# Nanobody mutations against a BrnT family toxin

The target is a BrnT family toxin from Candidatus Gottesmanbacteria bacterium.

Target sequence: MTLKPGIVSFDWDEGNLDKSRRKHGVTPEEAESVFSDEEGFVLPDERHSDQEERQVLFGKSDRQRHLFVVFTIRDSTVRIISARGMHRKEIVKYETIKKDTDV

Starting nanobody, numbered sequentially along its chain: QVQLVESGGGLVQAGGSLRLSCTASGYPFRRYTMAWYRQAPGKERELVAAIFPAGVPIYADSVKGRFTISRDNTKNTVSLQMDSLKPEDTAVYYCNAFTLGPRGVRVDEFWGQGTQVTVSS

Predicted complex (target, then binder):
Amino acid sequence: MTLKPGIVSFDWDEGNLDKSRRKHGVTPEEAESVFSDEEGFVLPDERHSDQEERQVLFGKSDRQRHLFVVFTIRDSTVRIISARGMHRKEIVKYETIKKDTDV
Amino acid sequence: QVQLVESGGGLVQAGGSLRLSCTASGYPFRRYTMAWYRQAPGKERELVAAIFPAGVPIYADSVKGRFTISRDNTKNTVSLQMDSLKPEDTAVYYCNAFTLGPRGVRVDEFWGQGTQVTVSS
Repeated sequence: MTLKPGIVSFDWDEGNLDKSRRKHGVTPEEAESVFSDEEGFVLPDERHSDQEERQVLFGKSDRQRHLFVVFTIRDSTVRIISARGMHRKEIVKYETIKKDTDV
Repeated sequence: QVQLVESGGGLVQAGGSLRLSCTASGYPFRRYTMAWYRQAPGKERELVAAIFPAGVPIYADSVKGRFTISRDNTKNTVSLQMDSLKPEDTAVYYCNAFTLGPRGVRVDEFWGQGTQVTVSS
């Protein structure tokens, strides 16, 4: 009998479940897949918020889209706030950082 | 199959540091979320820290600011740097690997055998 794992998972409710699909055509599953991009990187969300520390994950989804994923972490779970396609400047930044981390 | 081997446990005085390592044998380490859990006698197992393939770390509140998780995909290794250790950190520490399916369902989960960390006062 192995130990039961704790929760490392994604937190979805009415507030975020369909938000990115309605606004940007990004499903929850596609947004989650960005966390598996080994070439992704995280920056603080410069827009605030004072209530929760938000971060931005820049990465590629399992559909090979460059996504900008705003998230926070609470109680060992990831809450995706929004996910959208990267803007051109963001894609350039992602591809530049990717080259700088090549072995 | 992924096999996980922990190392770096031991006895240390309060305020000291230890660095745990977990080396995966098997392919493909880079697609796995890696985590450390711990279990003290008479207590439930609890998450200590995790790190996604994208490098996003997660920490339990009890270790934030004292512990740092990191991964090295070229060596198939995840590490847990434990600083400012307290007697309450005494436990068996287990390496855990999994992939996430849709809606965070855990898939392909593996566990190491554990390494003892003992923090004396």

All structures and binding changes here are computed rather than measured, and come from a structure prediction model's assessment of each variant's interface.

## Trial 1: A54W/R106N

In the starting design, the first baseline, the binder's A54 in CDR2 makes a backbone-to-backbone hydrogen bond with target F35 and packs against target F35 and L57. R106 in CDR3 only grazes target P5 and G6.

The variant is predicted to bind far more weakly and is dropped. The model cannot place it with confidence. Where backbones meet this closely there may be no room for tryptophan, though R106N could also contribute.

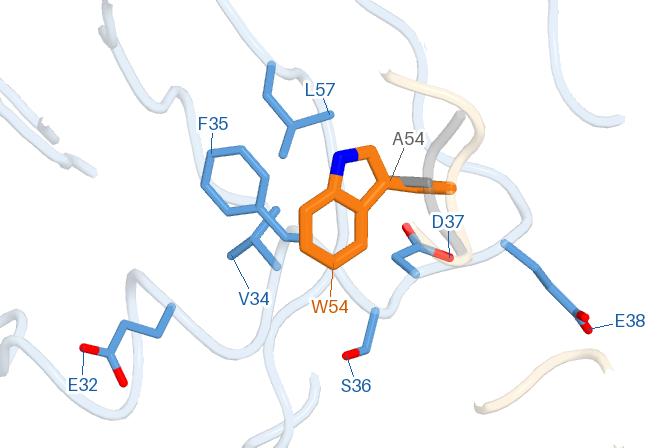
A54W laid onto the earlier design's pose near target F35 and L57, with the old side chain gray, the new one orange and target residues blue. The close-ups each come from a single predicted structure, whose polar contacts are dashed; the description keeps to bonds found in a majority of the models.

## Trial 2: R30S/R103Y

The binder's R30 in CDR1 packs against target E38 and forms a salt bridge with it. R103 in CDR3 forms a salt bridge with target E29 and a backbone hydrogen bond to target E32.

The pair is predicted to be harmless but no help, so the baseline stays. S30 still packs against E38 and hydrogen-bonds to it, while Y103 finds no lasting partner. Both salt bridges appear dispensable, perhaps because exposed charges are already well accommodated by water.

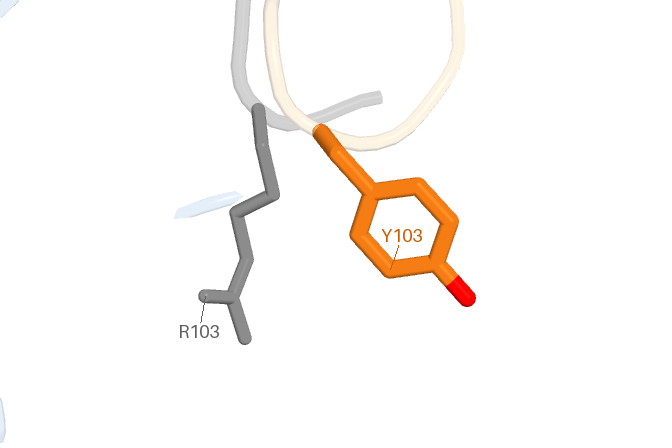
R103Y, with the old binder laid onto the new pose and no target residue close enough to draw.

## Trial 3: V56F/G101A

V56 in the binder's CDR2 rests on target F35 and F71. G101 in CDR3 has no persistent contact.

The predicted effect is negative, and neither mutation is kept. F56 meets target V42, Q55, F71 and I73 but leaves F35, and A101 brushes target E32. CDR3 gains contacts with target E29 and S9, yet binder F52 loses target F10 and binder A54 loses target L57. The larger ring may unseat CDR2, although G101A could also reshape its own loop.

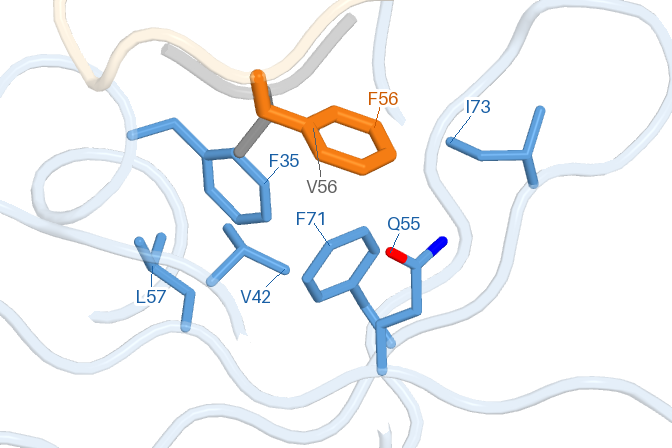
V56F among target F35, V42, Q55, L57, F71 and I73.

## Trial 4: A54L/R103K

The binder's A54 sits against target F35 and L57, while R103 reaches target E29 and E32.

This variant ranks far lower and is discarded. No reliable binding arrangement emerges. Lysine keeps the charge at 103, where even tyrosine was tolerated, so crowding by leucine at 54 is the likelier cause.

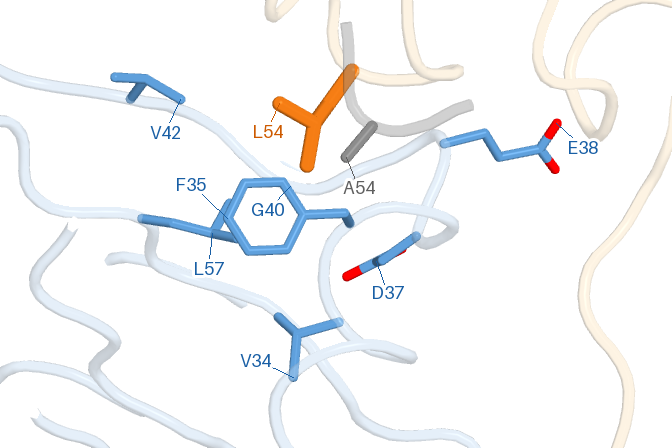
A54L near target F35, V42 and L57.

## Trial 5: V56H/G101P

The binder's V56 covers the aromatic rings of target F35 and F71, and G101 has no regular partner.

The result is expected to be a much weaker binder, leaving the baseline in place. Its position on the target is uncertain. Histidine brings a polar ring to a hydrophobic patch, and proline restricts a backbone that glycine left flexible. Either could be responsible.

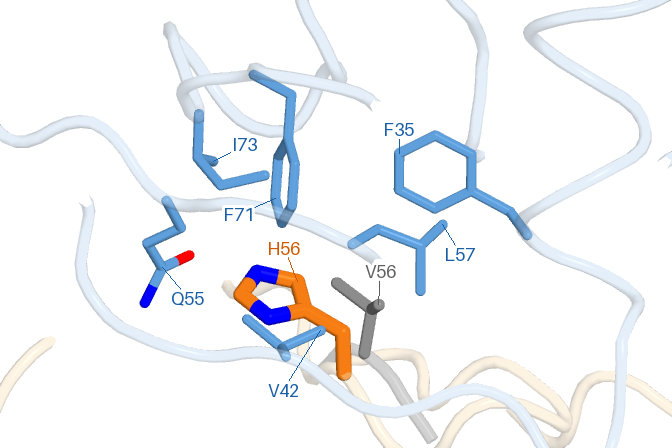
V56H near target F35, V42, F71 and I73.

## Trial 6: Y32K/V107E

Neither the binder's Y32 in CDR1 nor its V107 in CDR3 touches the target consistently.

The variant is predicted to bind more tightly and becomes the baseline. K32 and E107 also stay clear of the target. Elsewhere, the binder's framework L47 now packs against target G6, and R30 loses its salt bridge with target E38. These contacts do not explain the gain, which may be an indirect effect on the loops.

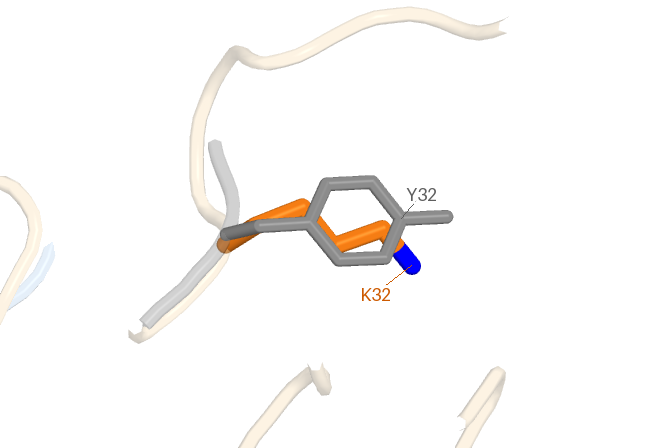
Y32K, with no target residue near enough to be drawn.

## Trial 7: P57L/L100F

The binder's P57 in CDR2 lightly touches target I73. L100 in CDR3 packs against target V8 and F10.

The predicted effect is positive, and both mutations join Y32K/V107E in the baseline. Binder L57 still only skims I73, whereas F100 covers target V8, S9 and F10. Binder L47 adds target S76, R30 regains its salt bridge with target E38, and R103 loses its bridge with target E29. A broad aromatic ring plausibly suits this largely hydrophobic stretch, but removing the proline may matter too.

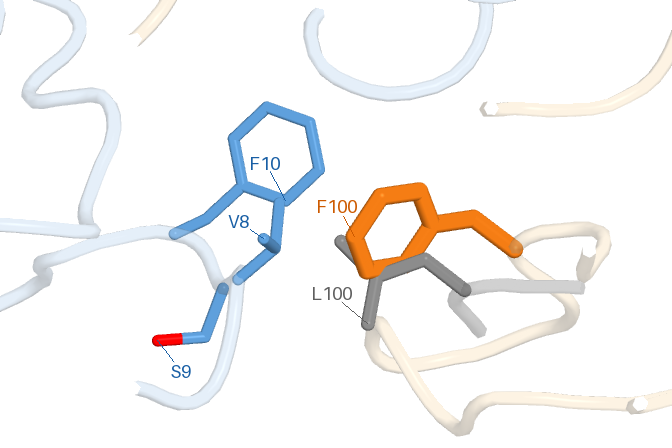
L100F beside target V8, S9 and F10.

## Trial 8: L57I/E107V

The binder's L57 makes only glancing contact with target I73, and E107 has no steady contact.

The variant ranks about level with the baseline and is not adopted. I57 grazes I73 just as leucine did, and the restored V107 stays off the target. This suggests that the glutamate at 107 is not essential in the current design.

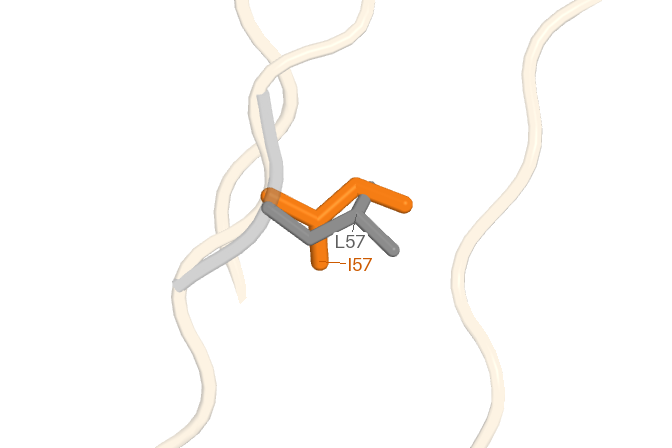
L57I, with no target residue within drawing distance.

## Trial 9: R103G/D108N

In the binder's CDR3, R103 now only brushes target E29 and E32, and D108 has no lasting contact.

Predicted binding is essentially unchanged, as is the baseline. G103 keeps the faint contacts, N108 makes none, and binder R31 gains a backbone hydrogen bond to target E38. Tolerance of glycine again suggests that the arginine at 103 contributes little.

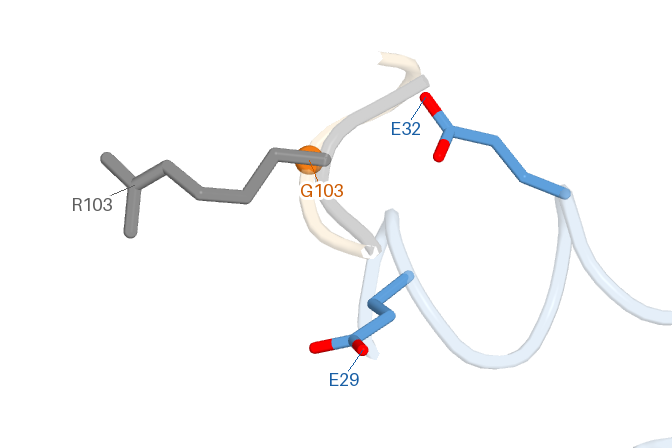
R103G near target E29 and E32.

## Trial 10: V56L/L57F

The binder's V56 packs against target F35 and F71, and the adjacent L57 skims target I73.

The variant is predicted to bind more weakly and is set aside. L56 keeps both partners and adds I73, F57 loses touch with the target, and binder R103 gains a backbone hydrogen bond to target E32. The contacts offer no clear explanation, but valine may already fill the space at 56.

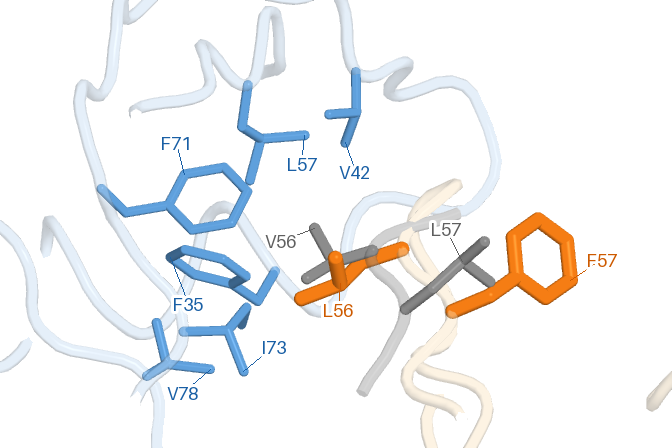
V56L/L57F near target F35, F71 and I73.

## Trial 11: P53K/G55T

These CDR2 positions flank the binder's A54. P53 rests on target S36, and G55 just reaches target V42.

The predicted effect is strongly negative, so the baseline stands. The model settles on no dependable complex. Proline and glycine often shape tight turns, and replacing both may distort the loop that presents A54 to the target.

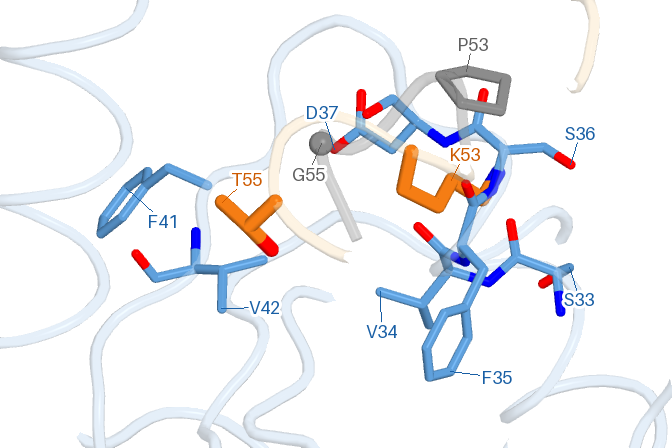
P53K/G55T laid onto the earlier design's pose near target F35, S36 and V42.

## Trial 12: A50P/A54R

The binder's A50, at the start of CDR2, grazes target V8. A54 holds the backbone hydrogen bond with target F35.

The pair is predicted to be very harmful and is rejected. No convincing docked structure results. Arginine may be too large for 54, even with acidic target residues nearby, and proline at 50 could disrupt the strand leading into the loop.

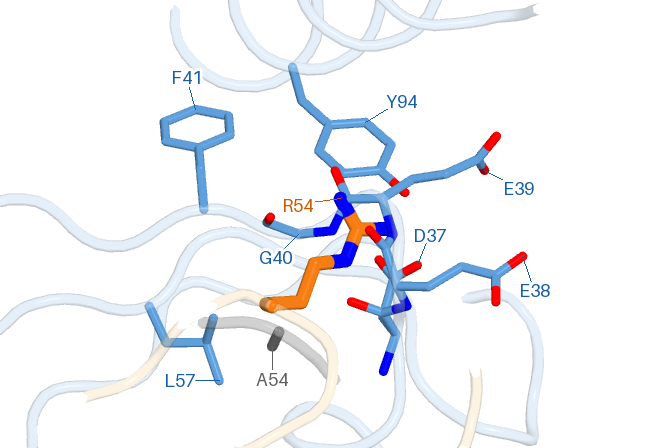
A54R laid onto the earlier design's pose near target D37, E38, E39 and L57.

## Trial 13: R31D/P53K

In the baseline, the binder's R31 in CDR1 forms a salt bridge with target E38, and P53 lies against target S36.

This variant ranks lower and is not kept. D31 merely brushes S36, K53 packs against S36 and E38, and binder R30 no longer packs against E38. Aspartate may be repelled by this acidic patch, and losing the proline may loosen CDR2. The trial cannot separate the two.

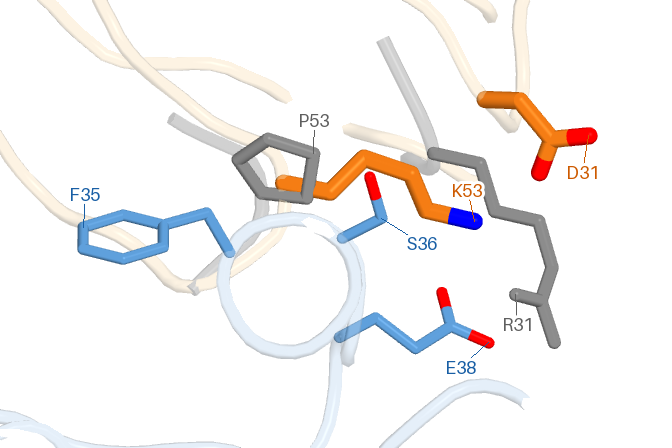
R31D/P53K near target F35, S36 and E38.

## Trial 14: R30K/G55R

The binder's R30 packs against and pairs its charge with target E38, while G55 lightly touches target V42.

The predicted effect is neutral, and the baseline is retained. K30 preserves both interactions, and R55 hydrogen-bonds to the backbone of target E38 and G40. Glycine is therefore not strictly required at 55, though the new bonds bring no predicted net gain.

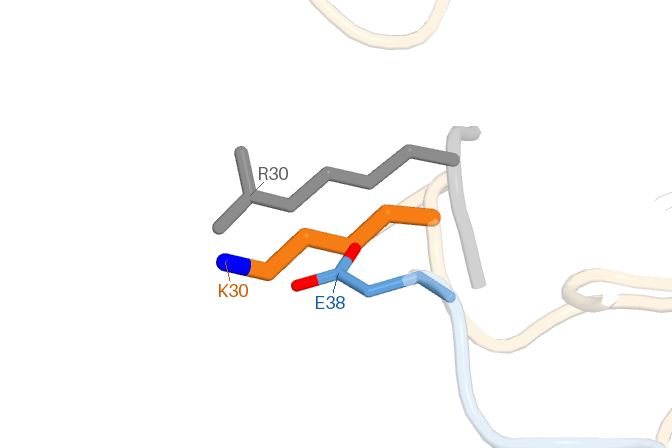
R30K beside target E38.

## Trial 15: R30K/A50Y

The binder's R30 forms its salt bridge with target E38, and A50 sits just within reach of target V8.

The variant is expected to be a far weaker binder and is dropped. K30 keeps the bridge, Y50 packs against target S9, and binder R103 pairs with target E29 again. However, binder L47 loses target V8 and S76, and binder F98 loses V8. Since R30K was tolerated in trial 14, tyrosine is the probable cause, wedging apart the hydrophobic contacts around V8.

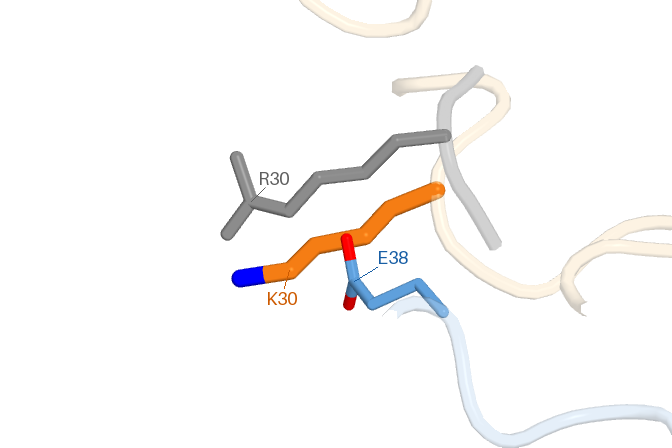
R30K next to target E38.

## Trial 16: F52Y/L57K

The binder's F52 in CDR2 nestles among target V8, F10, F35 and V78. Binder L57 grazes target I73.

These mutations are predicted to be harmful and are not carried forward. Y52 keeps the same partners, and K57 still skims I73. Binder A50 gains packing against V8, and R31 a backbone hydrogen bond to target E38. The contacts show no loss, but burying a hydroxyl among nonpolar side chains could be costly. Lysine at 57 may share the blame.

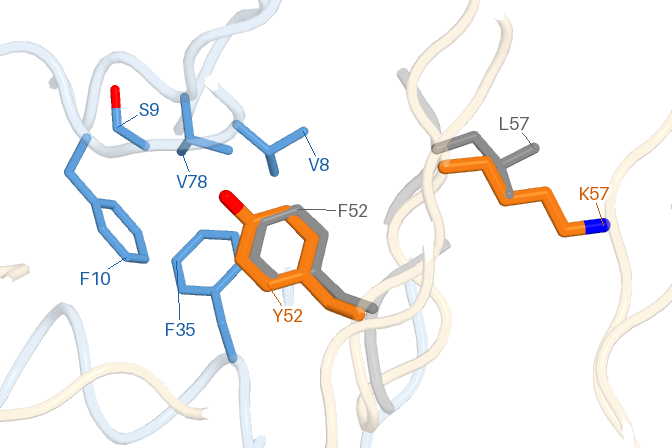
F52Y/L57K with target V8, S9, F10, F35 and V78.

## Trial 17: L57F/R106P

The binder's L57 has a faint contact with target I73, as R106 does with target I7 and V8.

The variant ranks much the same as the baseline, which stays. F57 grazes I73, and P106 packs against I7 and V8. Binder G104 gains a backbone-to-backbone hydrogen bond with target F10, and V105 packs against target L3, all without predicted benefit. The tolerance of L57F here points toward V56L as the problem in trial 10.

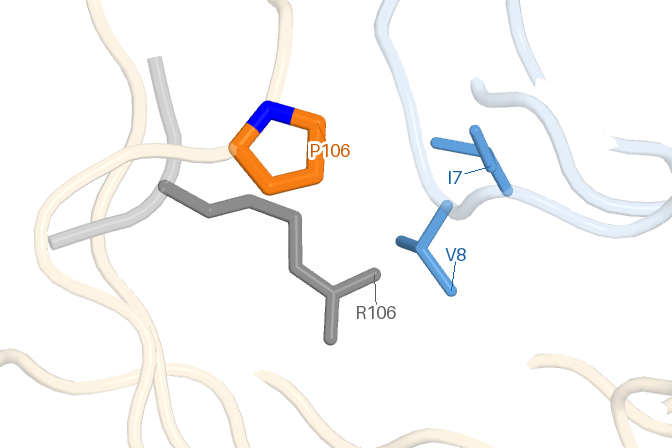
R106P beside target I7 and V8.

## Trial 18: P53R/A54G

The binder's P53 rests on target S36. A54 hydrogen-bonds to the backbone of target F35 and packs against target F35 and L57.

Binding is predicted to be much weaker, and the variant is discarded. R53 packs against S36 and E38 and forms a salt bridge with E38. G54 keeps the hydrogen bond but loses the packing. Binder V56 gains target L57, and R103 regains target E29. New salt bridges do not appear to make up for a looser turn and the missing methyl group.

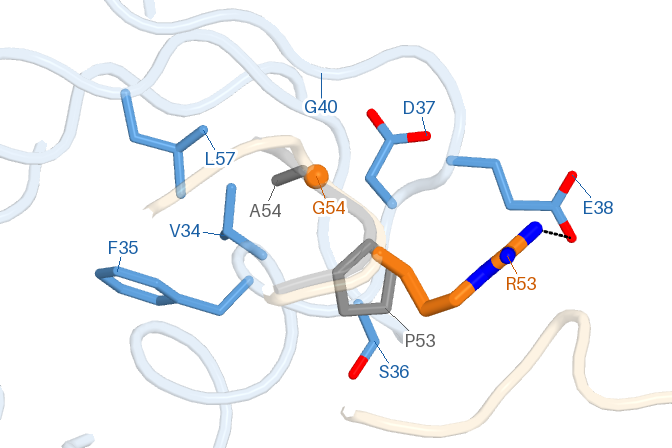
P53R/A54G near target F35, S36, E38 and L57.

## Trial 19: V56I/L57T

The binder's V56 lies against target F35 and F71, and its L57 brushes target I73.

The variant ranks lower, so the baseline holds. I56 keeps both partners and adds target V42 and L57, while T57 still grazes I73. Binder R31 gains a backbone hydrogen bond to target E38, but A54 loses target L57. Even slight extra bulk at 56 may displace A54, although L57T could contribute.

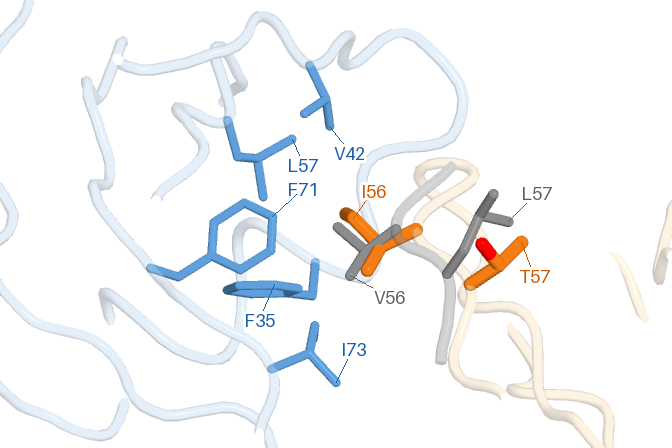
V56I/L57T near target F35, V42, L57, F71 and I73.

## The final design

The best design comes from trial 7 and carries Y32K/P57L/L100F/V107E. It is predicted to bind more tightly than the start, with a confidently modelled interface.

Final sequence: QVQLVESGGGLVQAGGSLRLSCTASGYPFRRKTMAWYRQAPGKERELVAAIFPAGVLIYADSVKGRFTISRDNTKNTVSLQMDSLKPEDTAVYYCNAFTFGPRGVREDEFWGQGTQVTVSS

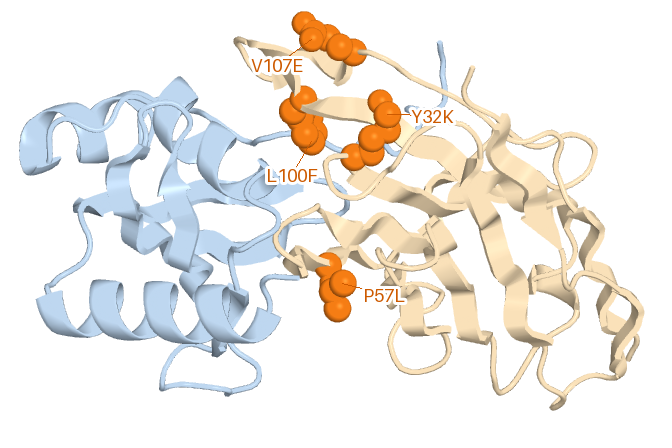
The whole final complex, with the target pale blue, the binder pale orange and side chains that differ from the start as orange spheres.

## What this target wants

The predictions favor a closely fitted, mostly hydrophobic CDR2. Binder F52 sits among target V8, F10, F35 and V78, and P53 rests on target S36. A54 supplies a backbone hydrogen bond and a methyl group at target F35, V56 covers target F35 and F71, and I58 meets target I73 and S76. Every variant that changed 52, 53, 54 or 56 ranked lower, though always with a second mutation present.

Around target V8 and F10, the favored design uses binder L47, F98 and F100, with a small alanine at 50 leaving them room. Framework Y37 adds a hydrogen bond to the backbone of target G6.

Charge seems secondary. Binder R30 and R31 pair with target E38, but serine or lysine is tolerated at 30, and positions 103 and 106–108 accept substitutions.

The predictions argue against bulk at 50, 54 or 56, glycine at 54, a polar group at 52, loss of the proline at 53 and possibly an acid at 31. They favor preserving this snug fit over adding contacts at its edges.